The starting design was a 66-residue minibinder, with one short strand and two helices, set against a nucleotidyltransferase domain-containing protein from Paenibacillus. Its strand paired with an exposed strand edge of the target, and its first helix lay across the neighbouring sheet. All structures here were modelled, and every gain, loss or tie was estimated by computation rather than measured.

Starting design: MKIYISPNYSPKVGEISIKILFLMAELTYSTEGYGGYPILTEEEIEEKLDELDELYEELIEELEKE

Target: MKLPLHDRFIEQAIEYVSQDQRLIGLLAGGSMMYGEMDEYSDLDLIIVYNHAFRSEIMEQRLLIAEKLGNLLSAFTGEHVGEPRLLICLYGPTPLHVDLKFVQLEELESRIENPLILWERGTDITMIISKTSPVLPFPHHQWIEDRFWERRIIRIYRYFNIYAQCSVGPVGTHLQRPSPERGSKAREIRS

Computed backbone of the complex, before any changes:
């Protein structure tokens, strides 16, 4: 993948996670799983921690997020029904990162298989190999039916890619196109 | 819910960045009904995407002043 902003963030995250003995691994989901990332894609990251440090890790999520990069803002995800989630915006070039903090055993209740970016030992690999996601294995139609967010994210990426191209080297006067649903957004991303 | 806004940037950058995150969460999670977010219609989604684009333009402009 040749996205310097995303690659640098992931490299920094691996470096931190590998040095913090309370942490077992760093995983990715979302658009990284499908190889369709562009410079405006979100990073959906999972930080796996040792359950013995649960209270400490959950209290220190903002501190951990600050060590991964130039954190502009963040908020915890209790109001979206996922208290393990930290929703982050990093700068100075804007990058959205969702950080989900899970203990090792919680991977058994995953809804999709993650990409392992780094792990301490083999415990994450073993759990993923021995268990299945709690929903039916994803197939094309199931993914499209369950993830309205993919459609919203595609529309969002379309607007951001188009607006960025319109800004070019000078000026910021964007002409907003009428939103298109479906194939045009996909073609622009690839 | 805990909210963080960086003290290392101007208050305007902080204001815009957190608005972007709240709007992103609303767009991302409303389709699943998480946390009391309403299910958005297609028209509501388009309106919020327009707002999000304006906020991103404002954020980039403010960050260039830093």

The binder's K2, Y4 and S6 made backbone hydrogen bonds to the target's T76, A74 and L72, while its L21 rested among the target's F75, I87 and L89. Below, substituted positions belong to the binder and their contact partners to the target. Each round modified the best design so far, the incumbent.

The first round changed E to I at position 32 and G to P at position 36, both in a loop. E32 had sat near the like-charged E149, and G36 had grazed H79. Where these substitutions were made, predicted affinity climbed, and both were kept. In a shifted pose, I32 packed against I143 and I161, P36 had no stable partner, and the binder's M24 and L27 reached F159. Exchanging charge repulsion for hydrophobic contact plausibly helped, though the proline may also have contributed.

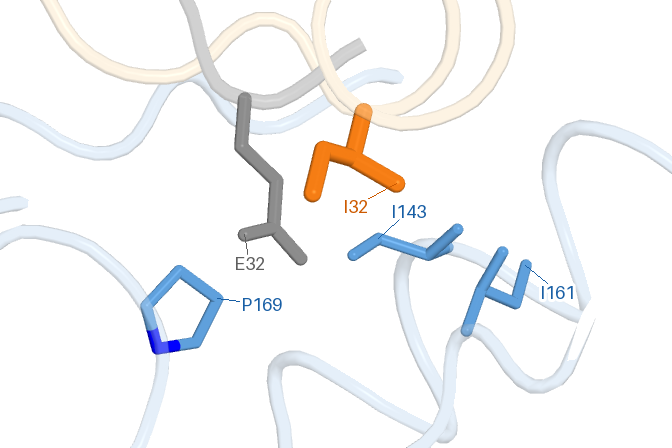
E to I at position 32 near the target's I143, I161 and P169, with the old binder laid onto the new pose (old side chain gray, new orange, target residues blue). Throughout, dashed lines are the polar contacts of just the one model drawn; the text goes by what most predictions agree on, which may be fewer bonds.

Round two changed T to H at position 31 and L to E at position 49. T31 had touched R146, F147 and I155, and L49, in the second helix, had lain against R154, I155 and Y158. The computed binding call was a loss. The binder moved, H31 kept only F147, and E49 held nothing steadily. Thinner coverage of the target's helices may explain this, but neither substitution was isolated.

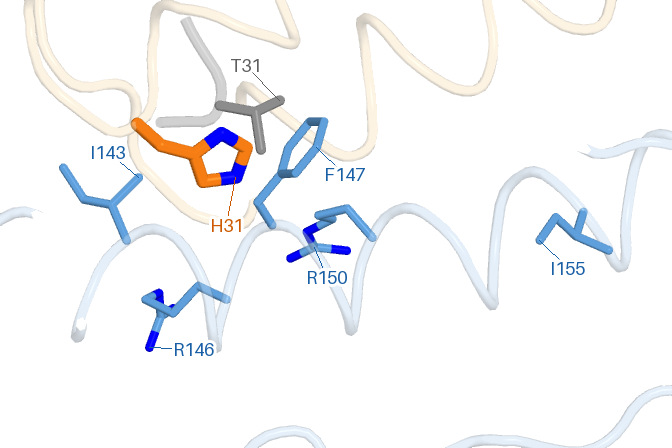
T to H at position 31, with the target's I143, R146, F147, R150 and I155.

Round three changed K to E at position 2, whose backbone bonded to T76, and M to K at position 24, which touched H96, Y158 and F159. The variant's predicted engagement intensified, and it became the incumbent. E2 retained the backbone bonds. K24 preserved the methionine's packing while adding a salt bridge to D42 and hydrogen bonds to H96 and the Y158 backbone. Lysine probably suited the site because its long stem can pack while its tip bonds.

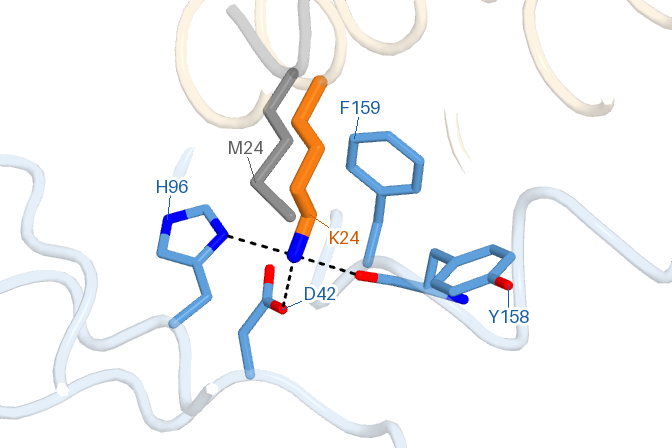
M to K at position 24, with the target's D42, H96, Y158 and F159.

Round four changed I to E at position 39, which had brushed R146, and L to E at position 49, which contacted R154. With these, modelled affinity stayed about where it was, and the incumbent remained. In an altered pose, E39 formed salt bridges with R146 and R150, perhaps offsetting E49's lack of a partner.

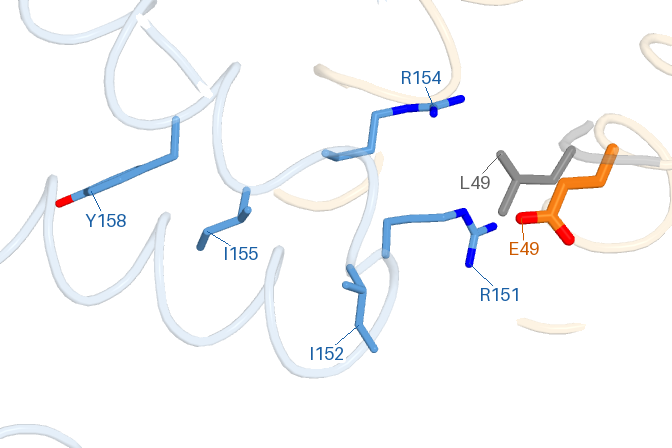
L to E at position 49, with the target's R151, I152, R154, I155 and Y158.

Round five changed L to M at position 21, nestled against F75, I87, C88, L89 and H96, and D to F at position 50, salt-bridged to R154. Where both were made, predicted affinity dropped steeply. M21 kept the same neighbours, but F50 found none, and the displaced binder lost its I20 contact with L89. Removing the acid that complemented R154 was one plausible cause.

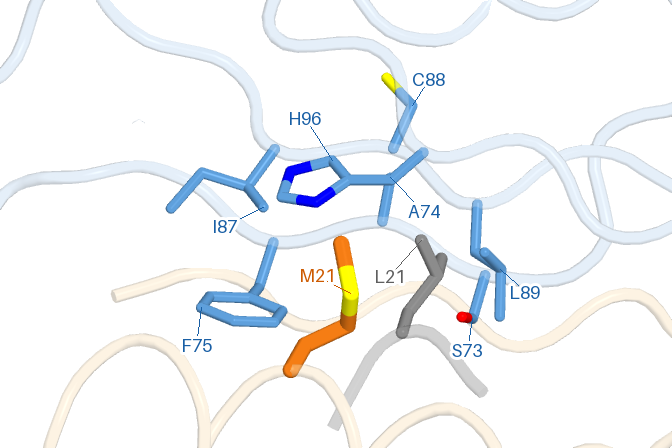
L to M at position 21, with the target's S73, A74, F75, I87, C88, L89 and H96.

Round six changed T to L at position 31 and L to W at position 52, which had touched F147 and Y158 respectively. The predicted call was a loss. L31 turned to I152, I155 and Y156, and W52 to F159. Both still packed, so the contacts offered no clear explanation.

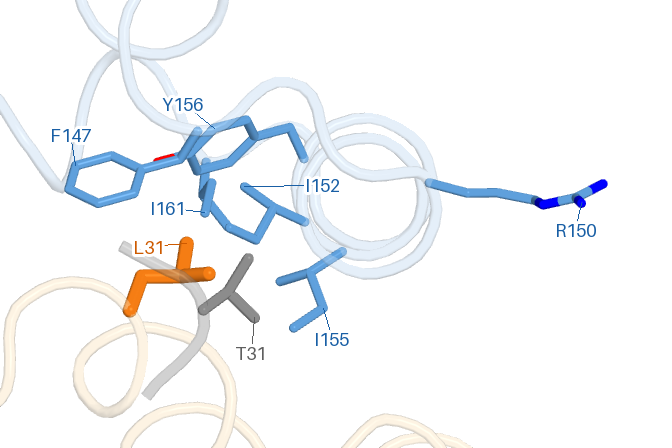
T to L at position 31, with the target's F147, R150, I152, I155, Y156 and I161.

Round seven changed A to E at position 25, T to H at position 31 and E to L at position 46. A25 had grazed F75, T31 had touched F147, and E46 had formed a salt bridge with R154. Engagement likely intensified in the model, and all three were carried forward. E25 packed against F75 and I87, and H31 against I143, R146 and F147, whereas L46 made little contact. Broader packing apparently outweighed losing both the R154 bridge and that from the binder's K24 to D42. Histidine 31 had also appeared in a losing pair, so its value may depend on context.

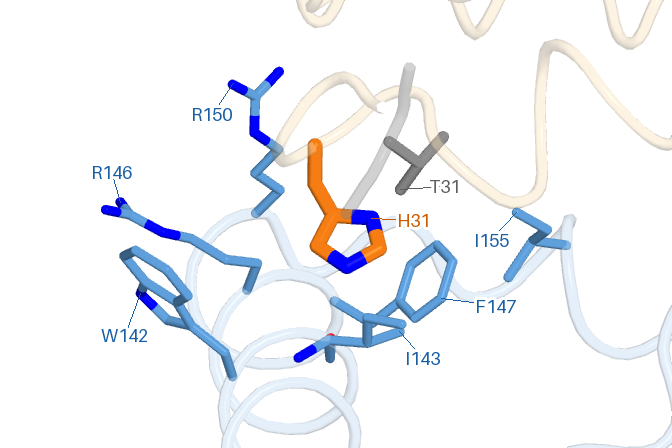
T to H at position 31, with the target's W142, I143, R146, F147, R150 and I155.

Round eight changed L to R at position 27, P to A at position 36 and E to V at position 42. The old residues had touched F159, H79 and I152 respectively. With these, predicted affinity fell sharply. The binder could not be placed reliably, leaving the cause uncertain, although arginine may have been a poor replacement for hydrophobic packing.

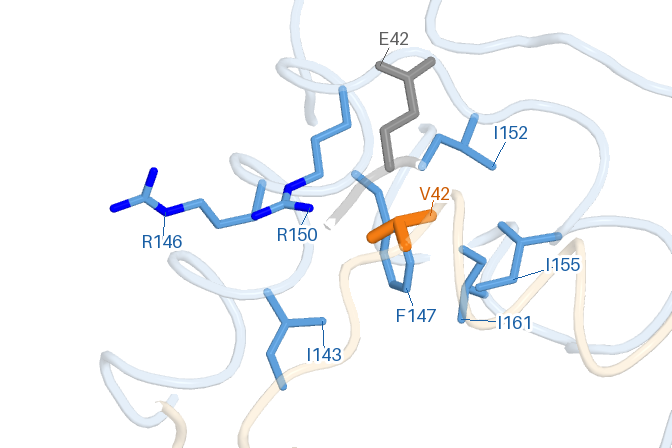
E to V at position 42, laid onto the earlier pose, with the target's I143, R146, F147, R150, I152, I155 and I161.

Round nine changed E to Q at position 2 and Y to N at position 4. E2 had bonded to T76, while Y4's side chain had touched L62, L71 and S73 and hydrogen-bonded to E66. Where the strand was so altered, computed affinity slipped. Backbone pairing survived a change of pose, but N4 packed only against L62, suggesting that the tyrosine's ring and hydroxyl mattered.

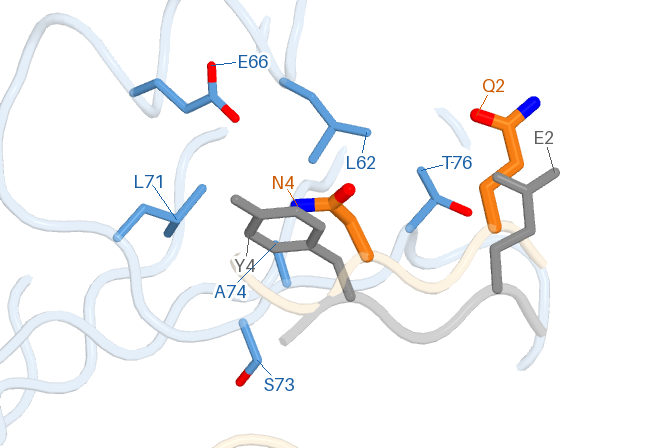
Y to N at position 4 and E to Q at position 2, with the target's L62, E66, L71, S73, A74 and T76.

Round ten changed F to Y at position 22, which lay against F75, and Y to W at position 29, which lay against V80. The predicted call was essentially no change, so neither was adopted. Both kept their partners, and W29 also reached L174. These sites seemed to tolerate an exchange of aromatic rings.

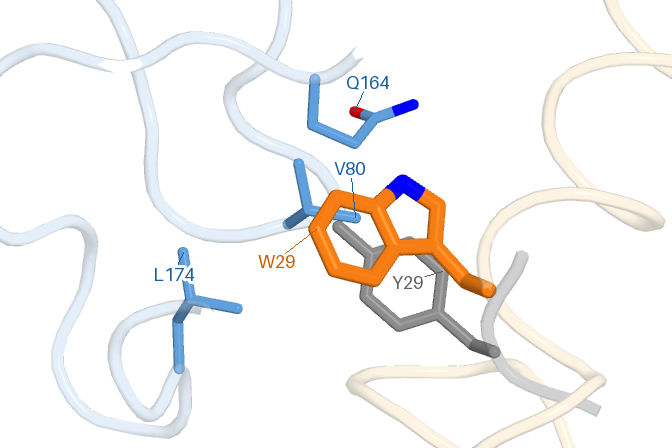
Y to W at position 29, with the target's V80, Q164 and L174.

Round eleven changed S to I at position 17, E to A at position 42 and D to Q at position 50. S17 had touched L72 and hydrogen-bonded to S73, E42 had touched I152, and D50 had paired with R154. Predicted engagement faded badly, and no dependable pose emerged. Isoleucine lacks serine's hydroxyl and glutamine lacks aspartate's charge, so either could have contributed.

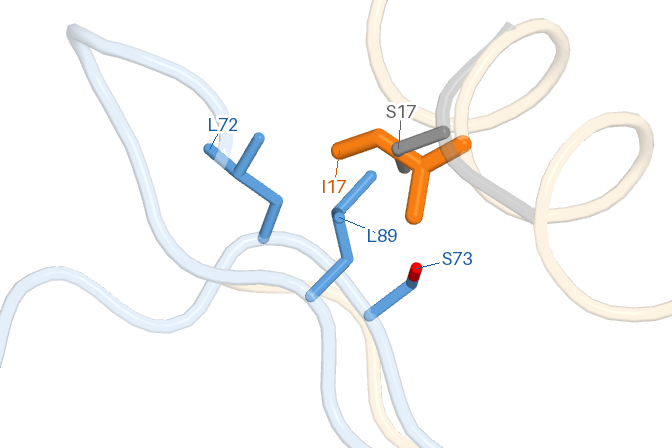
S to I at position 17, laid onto the earlier pose, with the target's L72, S73 and L89.

Round twelve changed E to T at position 2, bonded to T76, and L to F at position 59, packed against L72 and P94. With these, modelled affinity fell. Both kept their contacts, but the pose moved and the binder's K24 left Y158 and F159, despite regaining D42. The bulkier ring may have unseated the binder.

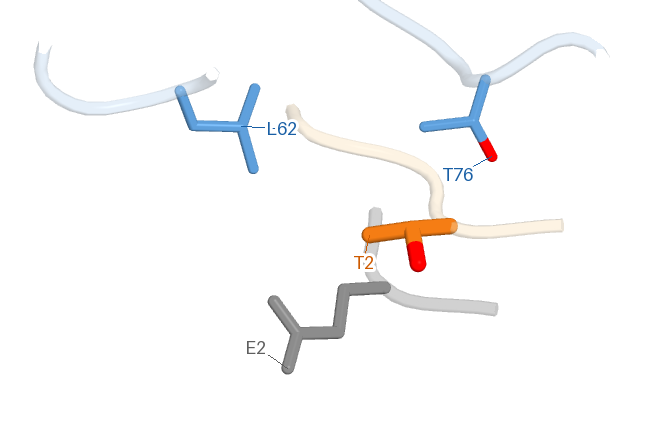
E to T at position 2, with the target's L62 and T76.

Round thirteen changed Y to M at position 4, S to V at position 6 and Y to M at position 29. Y4 had bonded to E66 and A74, S6 had paired with the L72 backbone, and Y29 had touched V80. Where all three were made, predicted affinity plunged. The E66 and L72 hydrogen bonds vanished, M29 had no lasting contact, and the pose changed. A weakened strand anchor was a likely contributor.

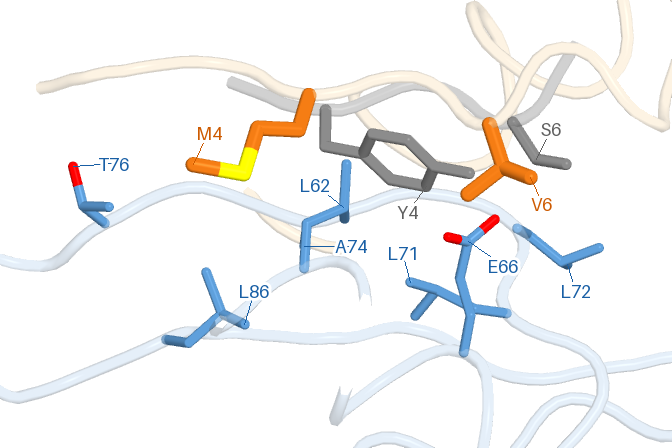
Y to M at position 4 and S to V at position 6, with the target's L62, E66, L71, L72, A74, T76 and L86.

Round fourteen changed I to L at position 20, which touched L89, and D to M at position 53, which had a salt bridge to R154 and a hydrogen bond to Y158. The computed call was a loss. L20 kept L89, but M53 merely packed against F159 in a shifted pose. The missing polar bonds were the more evident explanation.

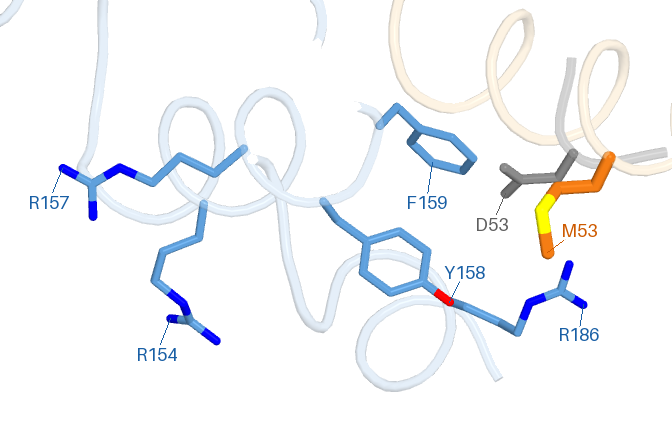
D to M at position 53, with the target's R154, R157, Y158, F159 and R186.

Round fifteen changed L to Y at position 21, seated on the sheet around F75 and I87, and L to A at position 27, which touched F159. Modelled engagement faded severely, and the binder's placement became uncertain. Tyrosine may have crowded the site, while alanine probably offered too little packing.

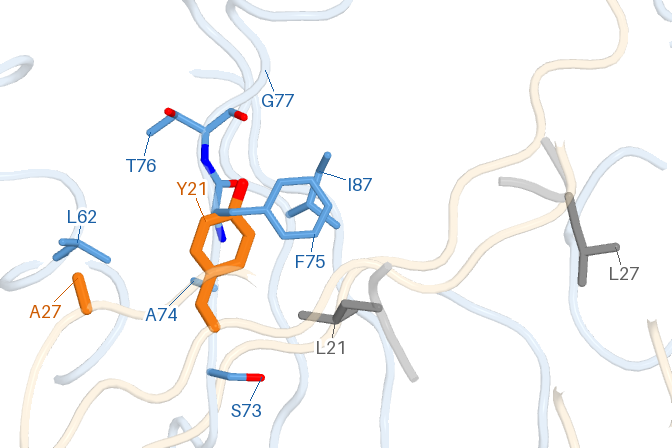
L to Y at position 21 and L to A at position 27, laid onto the earlier pose, with the target's L62, S73, A74, F75, T76, G77 and I87.

Round sixteen changed K to R at position 24, which engaged H96, Y158 and F159, and Y to D at position 37, which packed against H79 and V80 and hydrogen-bonded to the former. With these, predicted affinity fell. R24 reproduced the lysine's contacts and added D42, but D37 lost its hold, pointing to the missing ring as the likelier cause.

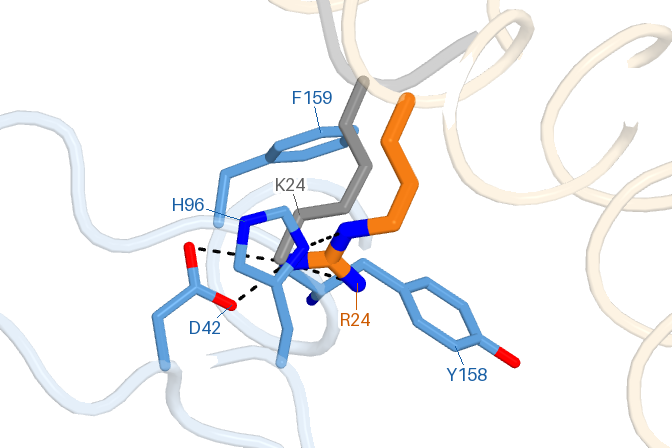
K to R at position 24, with the target's D42, H96, Y158 and F159.

Round seventeen changed F to W at position 22, L to P at position 40 and L to V at position 52. F22 had lain against F75, L40 had grazed R150, and L52 had touched Y158. Where these were made, computed affinity dropped steeply. W22 added H79, P40 had no regular partner, and V52 moved to W148. The repositioned binder lost contacts from its S17 to L72 and its I20 to L89, suggesting a poorer seat on the sheet.

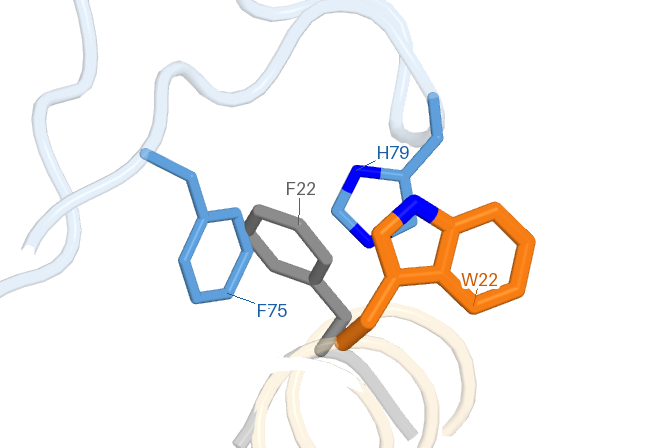
F to W at position 22, with the target's F75 and H79 and the old binder laid onto the new pose.

Round eighteen changed I to M at position 32, by then touching W142, and L to F at position 59, against L72 and P94. The predicted call was a loss. M32 moved to V170, F59 kept its partners, and the binder's K24 again left Y158 and F159 as the pose shifted. This echo of round twelve cast suspicion on F59, without isolating it.

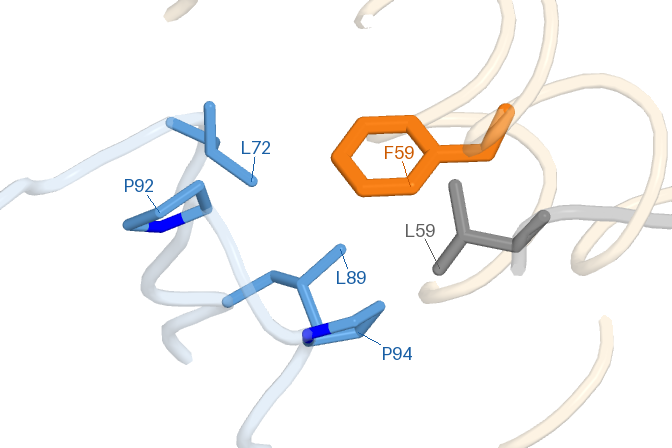
L to F at position 59, with the target's L72, L89, P92 and P94.

The best design overall came from round seven, carrying E2, K24, E25, H31, I32, P36 and L46. It was predicted to bind far better than the start, with a confidently modelled interface.

Final design: MEIYISPNYSPKVGEISIKILFLKEELTYSHIGYGPYPILTEEEILEKLDELDELYEELIEELEKE

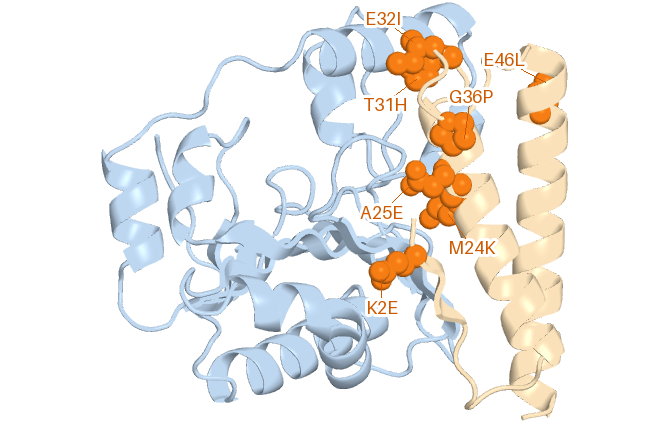
The final complex, with the target pale blue, the binder pale orange and side chains differing from the start as orange spheres.

Because substitutions came in groups, the preferences at individual positions remained inferences. The predictions favored a binder strand paired with the target's L72, A74 and T76, with tyrosine at position 4 reaching E66. On the first helix, they favored serine at 17 for S73, leucines at 21 and 27 for the sheet and F159, and a long basic residue at 24 for H96 and Y158. They also favored aromatics at 22, 29 and 37 against F75, V80 and H79, histidine at 31 and isoleucine at 32 against the target's helix around I143, and aspartates at 50 and 53 facing R154. They disfavored variants with bulkier residues at 21 or 59, an acid at 32, or uncharged replacements for those aspartates, along with poses that traded the hold on Y158 and F159 for a salt bridge to D42.